# Editing a nanobody against an EthD domain protein

The target is an EthD domain-containing protein from Burkholderiales, and the sequence shown may be just one domain of it.

Target sequence: MFKIIYCIRKKAGLTREQFLSHWLGVHGPIVVENQAVLRIARYVQTAPLEHDFSARVERRGVLDPAYDGVAELYWADETDFRHAFADGEALRIQKILADDERNFVDHAGSARWISREIVAVPCAPTR

The binder is a nanobody (VHH) of 113 residues.

Starting sequence: DVQLQASGGGSVQAGGSLRLSCVASQNIETFYGMGWYRQVPGSQRERVALIGLGDTNYAGSVEGRFTISRDNAKNSIYLQMNNLKPEDSAVYYCRAVLDRAYWGQGTQVTVSS

A model of the two together, with the target as the first chain:
Amino acid sequence: MFKIIYCIRKKAGLTREQFLSHWLGVHGPIVVENQAVLRIARYVQTAPLEHDFSARVERRGVLDPAYDGVAELYWADETDFRHAFADGEALRIQKILADDERNFVDHAGSARWISREIVAVPCAPTR
Amino acid sequence: DVQLQASGGGSVQAGGSLRLSCVASQNIETFYGMGWYRQVPGSQRERVALIGLGDTNYAGSVEGRFTISRDNAKNSIYLQMNNLKPEDSAVYYCRAVLDRAYWGQGTQVTVSS
């Protein structure tokens, strides 16, 4: 599979709740609606969780602030990925999504890149 | 266990108005977002309107005619549909986002010429 990881910092001035509401409740549904045009095979939104173990998990001396969310977008192959970044309608949809991101994303503080998953420990089969 | 109950559908003539309601089984402030979708037989559900914490999103075909709103005290969202057209005829579904998408039962809207 061909993958993009998008590590997102929220726009300054938003609360965590405002960011999550727009990202998960408004932006995400628009991505799902356009899944076929973009040829996305899988879309995952990962939100931070408030937990009493968070301090223990974070205890690695990390210098940069944590991201506010992570999006993972998957394509079945490179042909479908290239389509999402070359096709005229796919590009129009990507512009709509990028414009909506200006409502809740700090682009300068975010990172996204092309990646490949290496599955070291697969999920156990469900019985 | 999230349950959503949609109501307020019916038959109207073109140019008429309807108001849909969706009542949730829990405090809607716990959802990341809610919204309305619609479906005609043989087609996929299409987005009509979404509402988060004070922001909204509309499909282009309904913008300016439909208004989504929420009332946290009643655990409800609403869809005010004005200037209805025959192409607005569909089953309307309420949706809420938490750990996944939850769907209500549909309510039929029929707009005659």

The site is mostly helical, centred on the target's stretch from E17 to E33, with L14 in a loop and I96, D100 and N103 nearby. Numbering runs sequentially along each chain, without an antibody scheme. All structures and binding changes here come from a computational model of the interface, and none is measured.

At the start, the binder's Y32 in CDR1 lies against the target's L20 and L24, and its framework R47 forms a salt bridge with the target's E33. CDR2 supplies the other main contacts. Each design makes one edit to the running best.

## Design 1: L53E

Q: Where does L53E belong: stronger binder, weaker binder, or no change?

A: Weaker binder, by prediction. The binder's L53, in CDR2, rests against the target's E17 and S21, and its backbone hydrogen-bonds to S21. Glutamate yields no reliable pose, plausibly because its negative charge repels E17. Leucine stays.

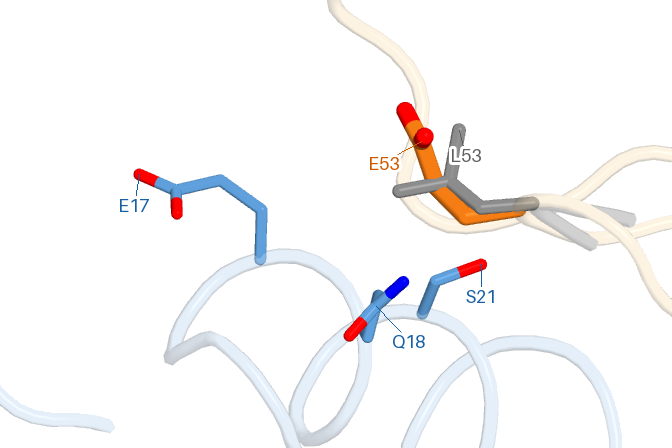
L53E beside the target's E17, Q18 and S21, with the old side chain gray, the new one orange and target residues blue. Here and below, any dashes link polar atoms that lie close in one sampled model; some don't hold up in repeat predictions, and the text doesn't count them.

## Design 2: N57R

Q: Claim: the N57R variant is a better binder than the running best. Agree or disagree?

A: Disagree; it is predicted to bind far worse. The binder's N57, also in CDR2, lies against the target's V26. With arginine the model cannot settle on a complex, which hints that the long, charged side chain fits poorly here. Asparagine stays.

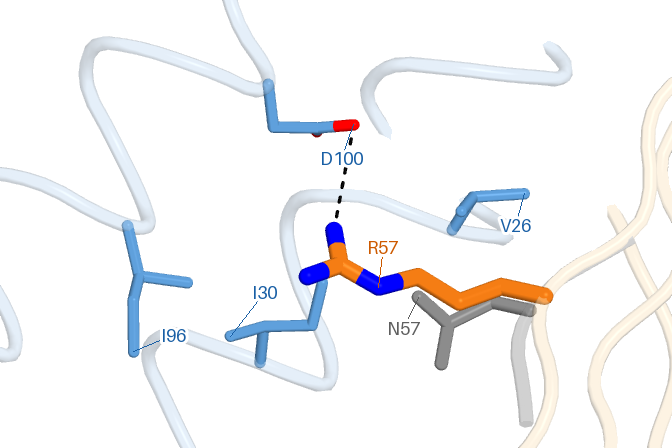
N57R with the target's V26, I30, I96 and D100.

## Design 3: D55N

Q: Does D55N make the binder–target association less stable?

A: No, predicted stability is about the same. In CDR2, aspartate and asparagine both touch the target's H22 and hydrogen-bond to it. The two have nearly the same shape, so the charge seems dispensable for this contact. The edit is not kept.

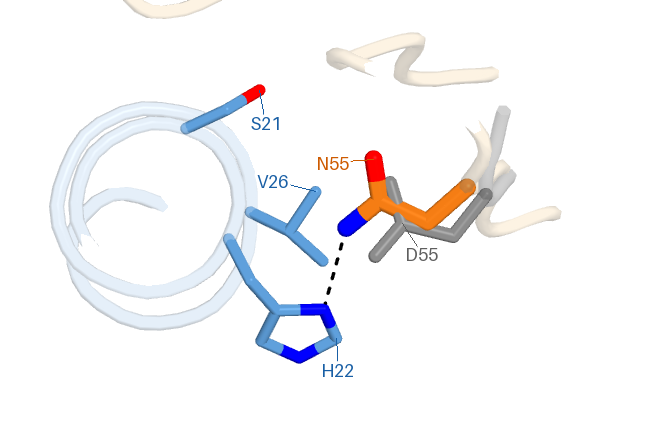
D55N with the target's S21, H22 and V26.

## Design 4: D55S

Q: Sort D55S into one of three bins: stronger binder, weaker binder, or no change.

A: Stronger binder, the model predicts. Serine keeps the contact and hydrogen bond with the target's H22, while the binder's V97 newly reaches the target's G25. A shorter side chain may let the binder settle differently, though the contacts leave the cause uncertain. D55S enters the running best.

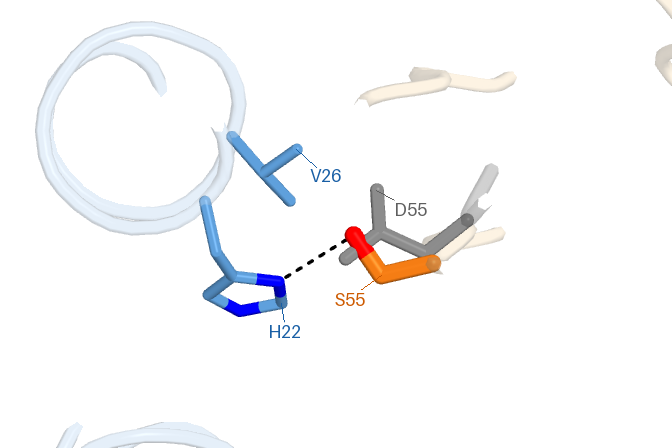
D55S with the target's H22 and V26.

## Design 5: G52N

Q: Claim: G52N improves binding over the running best. Agree or disagree?

A: Disagree; predicted binding is far worse. The binder's G52, in CDR2, only grazes the target's S21 and V26, and asparagine leaves the pose uncertain. A glycine with little contact may still have little room around it. The edit is dropped.

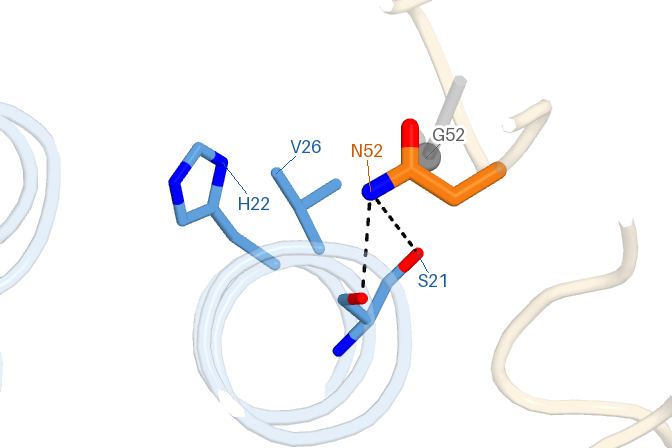
G52N with the target's S21, H22 and V26.

## Design 6: G52I

Q: Does G52I destabilize the association?

A: Yes, the modelled association becomes far less stable. Isoleucine might seem a natural partner for the target's V26, but no dependable complex emerges. With a polar and a nonpolar replacement both faring badly, bulk is the likelier problem. Glycine stays.

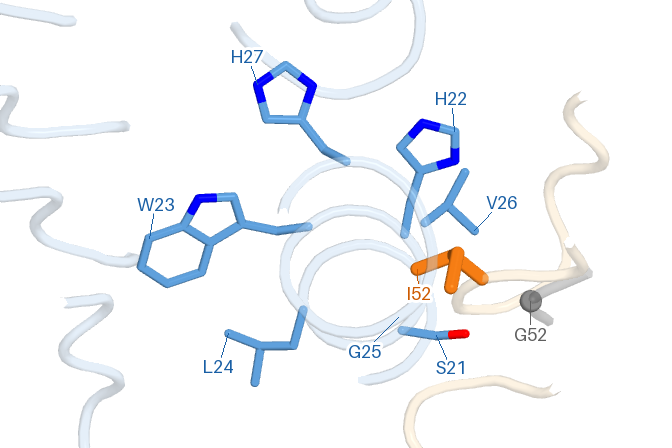
G52I laid onto the earlier design's pose, with the target's residues S21 through H27.

## Design 7: V97Y

Q: Is V97Y a stronger binder, a weaker binder, or no change?

A: A stronger binder, as computed. In CDR3, valine touches the target's G25, whereas tyrosine lies against its L24. The binder's R95 also gains a hydrogen bond to the backbone of G25. The broad ring probably covers this nonpolar patch better. V97Y is carried forward.

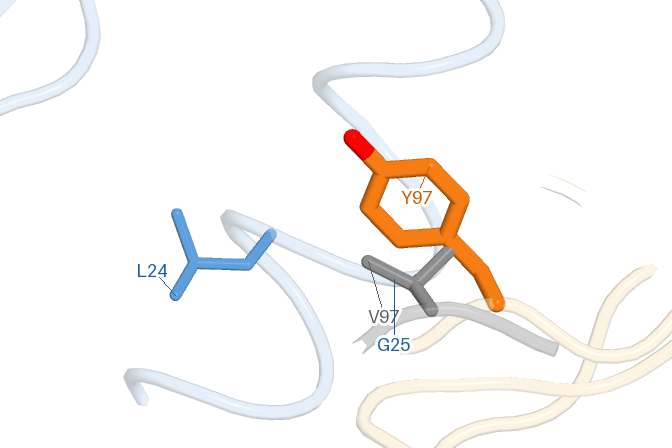
V97Y with the target's L24 and G25.

## Design 8: L53K

Q: Claim: the L53K variant binds better than the running best. Agree or disagree?

A: Agree, it is predicted to bind better. Leucine by now touches the target's E17, Q18 and S21. Lysine gives up Q18, keeps the rest, including the backbone hydrogen bond to S21, and adds a salt bridge with E17. Together with L53E, this points to charge complementarity. L53K is kept.

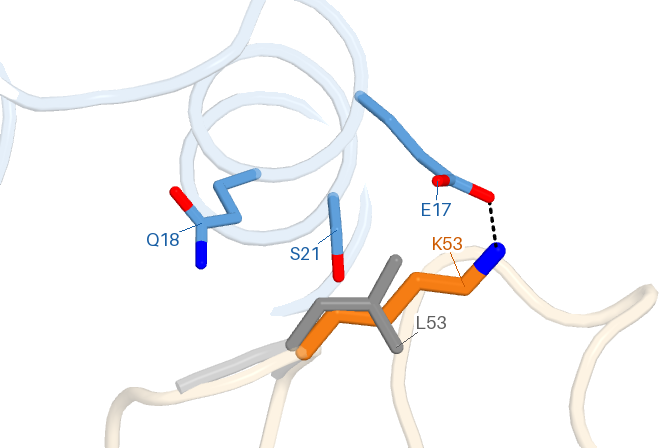
L53K with the target's E17, Q18 and S21.

## Design 9: G52S

Q: Does G52S make the association less stable?

A: No, it is predicted to become more stable. Where glycine only brushes the surface, serine sits against the target's S21 and H22 and hydrogen-bonds to H22. It appears small enough to fit where asparagine and isoleucine do not.

The interface also rearranges. The binder's S55 leaves H22, and its R47 loses the salt bridge with E33. Meanwhile its Y37, L50 and K53 gain contact with the target's E33, I30 and Q18, respectively. G52S joins the running best.

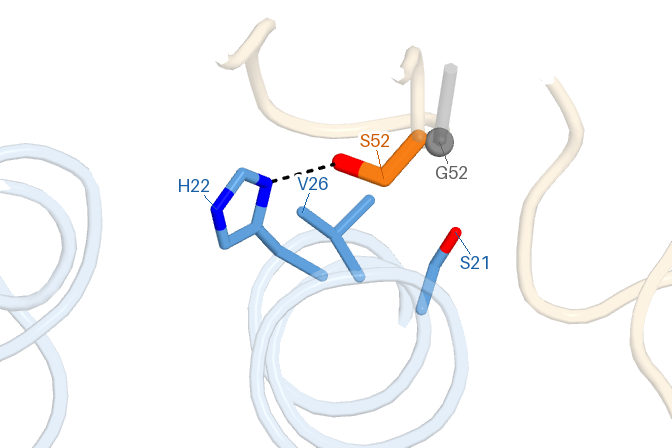
G52S with the target's S21, H22 and V26.

## Design 10: K53H

Q: Which bin takes K53H: stronger binder, weaker binder, or no change?

A: Weaker binder, by a large predicted margin. Histidine keeps its hold on the target's S21 but loses Q18 and E17, salt bridge included. Being shorter and mostly neutral, it is probably a poor substitute for lysine. Elsewhere, the binder's R47 replaces its Y37 at the target's E33, and its L50 leaves I30. Lysine stays.

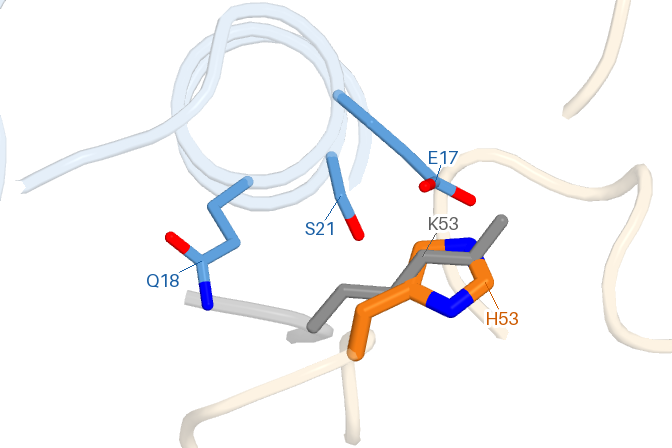
K53H with the target's E17, Q18 and S21.

## Design 11: K53S

Q: Claim: K53S makes a better binder than the running best. Agree or disagree?

A: Disagree; computed binding is far worse, and no trustworthy pose is found. Serine has neither lysine's charge nor leucine's reach, so it presumably cannot engage the target's E17. The edit is discarded.

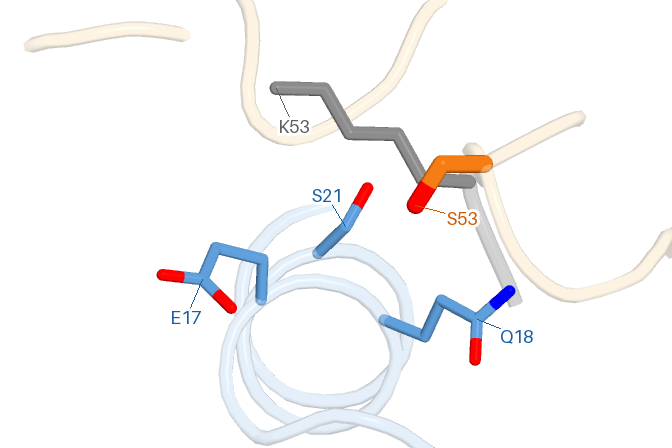
K53S with the target's E17, Q18 and S21.

## Design 12: I51D

Q: Does I51D lower the stability of the association?

A: Yes, sharply, according to the model. The binder's I51, in CDR2, hardly meets the target's V26, and aspartate gives no clear placement, so contacts explain little. This position commonly faces a nanobody's core, where a charge could unsettle the loop. Isoleucine stays.

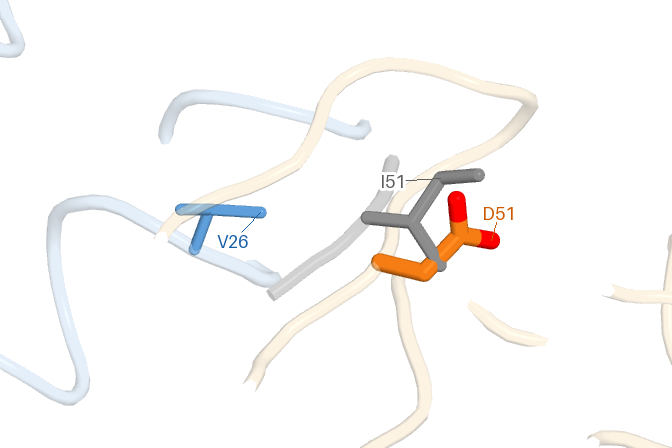
I51D with the target's V26.

## Design 13: G54D

Q: Sort G54D: stronger binder, weaker binder, or no change?

A: A much weaker binder, by prediction. The binder's G54, in CDR2, skims the target's L14 and Q18, and with aspartate the complex is poorly defined. The turn may need glycine's flexibility, or the acid may sit too near the target's E17. Glycine stays.

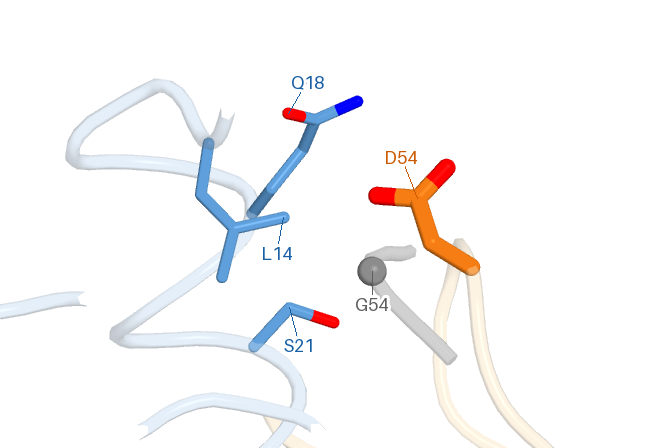
G54D with the target's L14, Q18 and S21.

## Design 14: S55I

Q: Claim: the S55I variant outdoes the running best. Agree or disagree?

A: Disagree; predicted binding is about equal. The binder's S55 now hydrogen-bonds to the target's N103. Isoleucine loses that bond but touches L14 and H22 as well as N103. The binder's T56 also loses its backbone bond to N103, while its R47 regains the salt bridge with E33. Gains and losses seem to cancel, and serine stays.

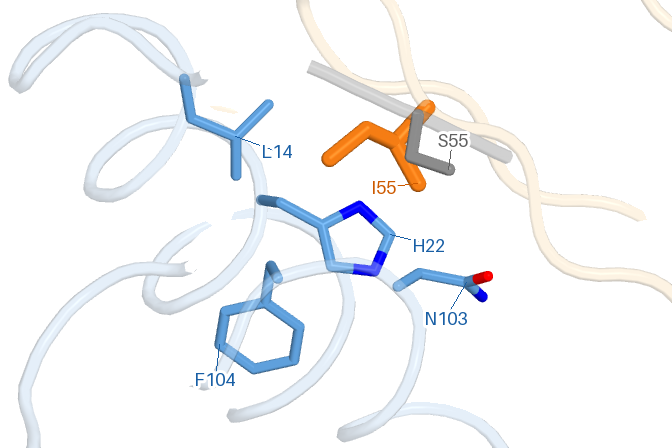
S55I with the target's L14, H22, N103 and F104.

## Design 15: G33Q

Q: Does G33Q make the binder–target association less stable?

A: Yes, far less stable in the model. The binder's G33, in CDR1, lightly touches the target's S21 and G25. Glutamine produces no convincing pose, perhaps because the helix passes too close to admit a long side chain. The edit is dropped.

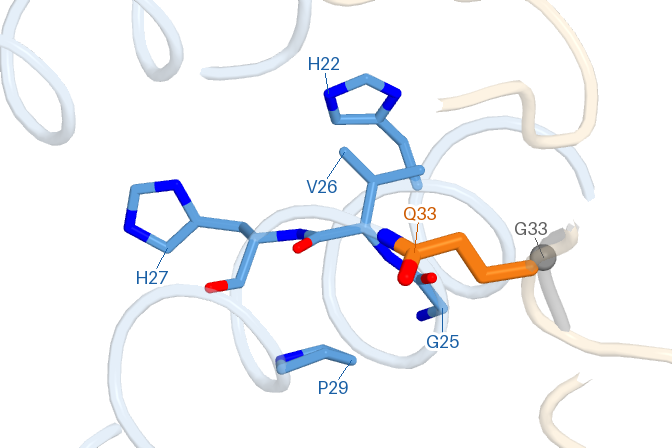
G33Q laid onto the earlier design's pose, with the target's H22, G25, V26, H27 and P29.

## Design 16: N57F

Q: Does N57F count as a stronger binder, a weaker binder, or no change?

A: Weaker binder, as modelled. The binder's N57 now touches the target's V26 and hydrogen-bonds to its D100. Phenylalanine trades these for packing against I30, I96 and D100. The binder's L50 loses I30, although its R47 regains the E33 salt bridge. Taken with N57R, this suggests a preference for a compact polar residue. Asparagine stays.

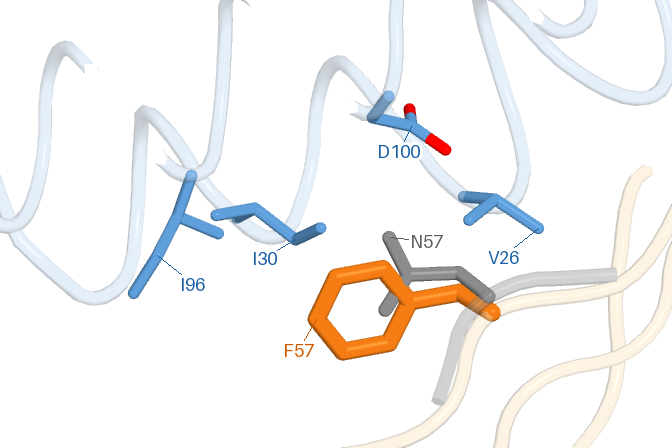
N57F with the target's V26, I30, I96 and D100.

## Design 17: S55D

Q: Claim: S55D binds better than the running best. Agree or disagree?

A: Disagree; it is expected to bind far worse. Restoring the original aspartate keeps contact with the target's N103 but loses the hydrogen bond. Isoleucine loses that bond at no net cost, so the likelier trouble is a charged group with no partner, now that the binder's S52 engages the target's H22. Serine stays.

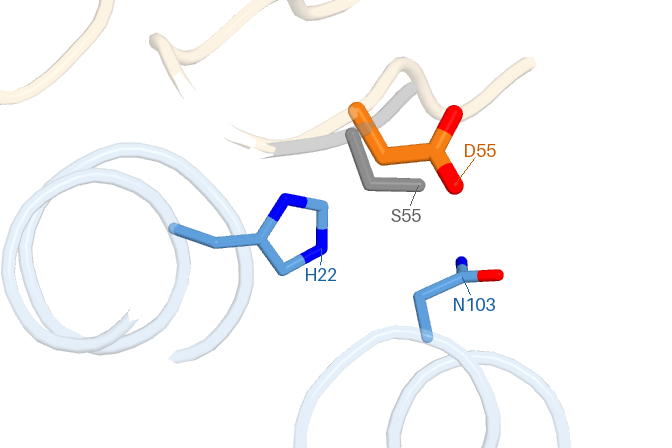
S55D with the target's H22 and N103.

## Design 18: Y97L

Q: Does Y97L leave the association less stable?

A: Yes, predicted stability falls steeply. Tyrosine now spans the target's L24 and P29, while leucine reaches only L24. Among other shifts, the binder's Y37 gives way to its R47 at the target's E33. As with valine, a smaller aliphatic side chain seems to cover too little. Tyrosine stays.

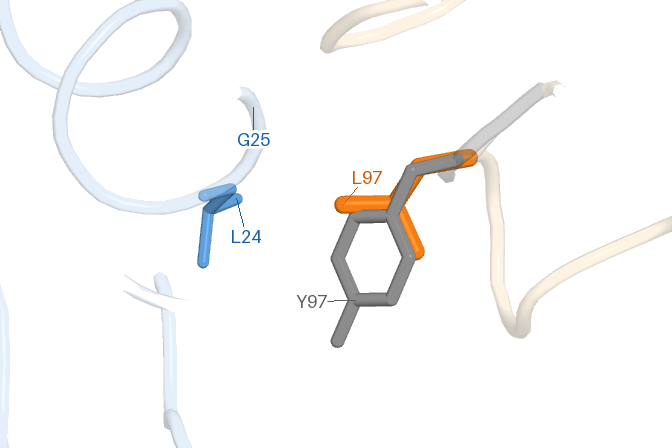
Y97L with the target's L24 and G25, the old binder laid onto the new pose.

## Design 19: S52N

Q: Sort S52N into a bin: stronger binder, weaker binder, or no change.

A: A far weaker binder, the model predicts. Serine fits against the target's S21 and H22 and hydrogen-bonds to H22. Asparagine can also form hydrogen bonds, yet again gives no credible pose, which supports a size limit. Serine stays.

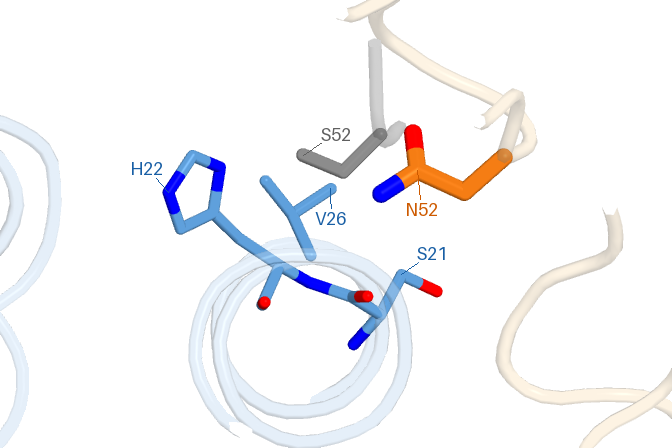
S52N with the target's S21, H22 and V26.

## The final design

The overall best is design 9, carrying G52S/L53K/D55S/V97Y. It is predicted to bind far better than the start, and its interface is modelled with confidence.

Final sequence: DVQLQASGGGSVQAGGSLRLSCVASQNIETFYGMGWYRQVPGSQRERVALISKGSTNYAGSVEGRFTISRDNAKNSIYLQMNNLKPEDSAVYYCRAYLDRAYWGQGTQVTVSS

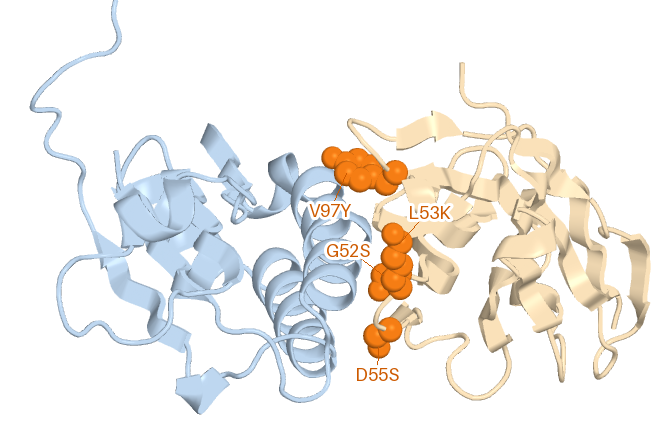
The whole final complex, with the target pale blue, the binder pale orange and the side chains that differ from the start as orange spheres.

## What this target wants

The predictions favor a CDR2 fitted closely to the target's helix. Binder position 52 suits a very small hydrogen-bonding residue facing the target's H22, and 53 a long, positive one reaching E17. Position 55 accepts serine or isoleucine beside the target's N103, and 57 prefers asparagine, between V26 and D100. In CDR3, a broad aromatic ring at 97 covers the target's L24 and P29.

Unedited binder residues complete the modelled interface. Y32 meets the target's S21 and L24, L50 covers V26 and I30, and Y37 and R95 make polar contacts with E33.

The predictions argue against acidic residues at binder positions 51, 53, 54 and 55, against side chains larger than serine at 52, and against bulky ones at 57. They also favor keeping the binder's G33, I51 and G54, since slight contact with the target does not mean a position is free to change.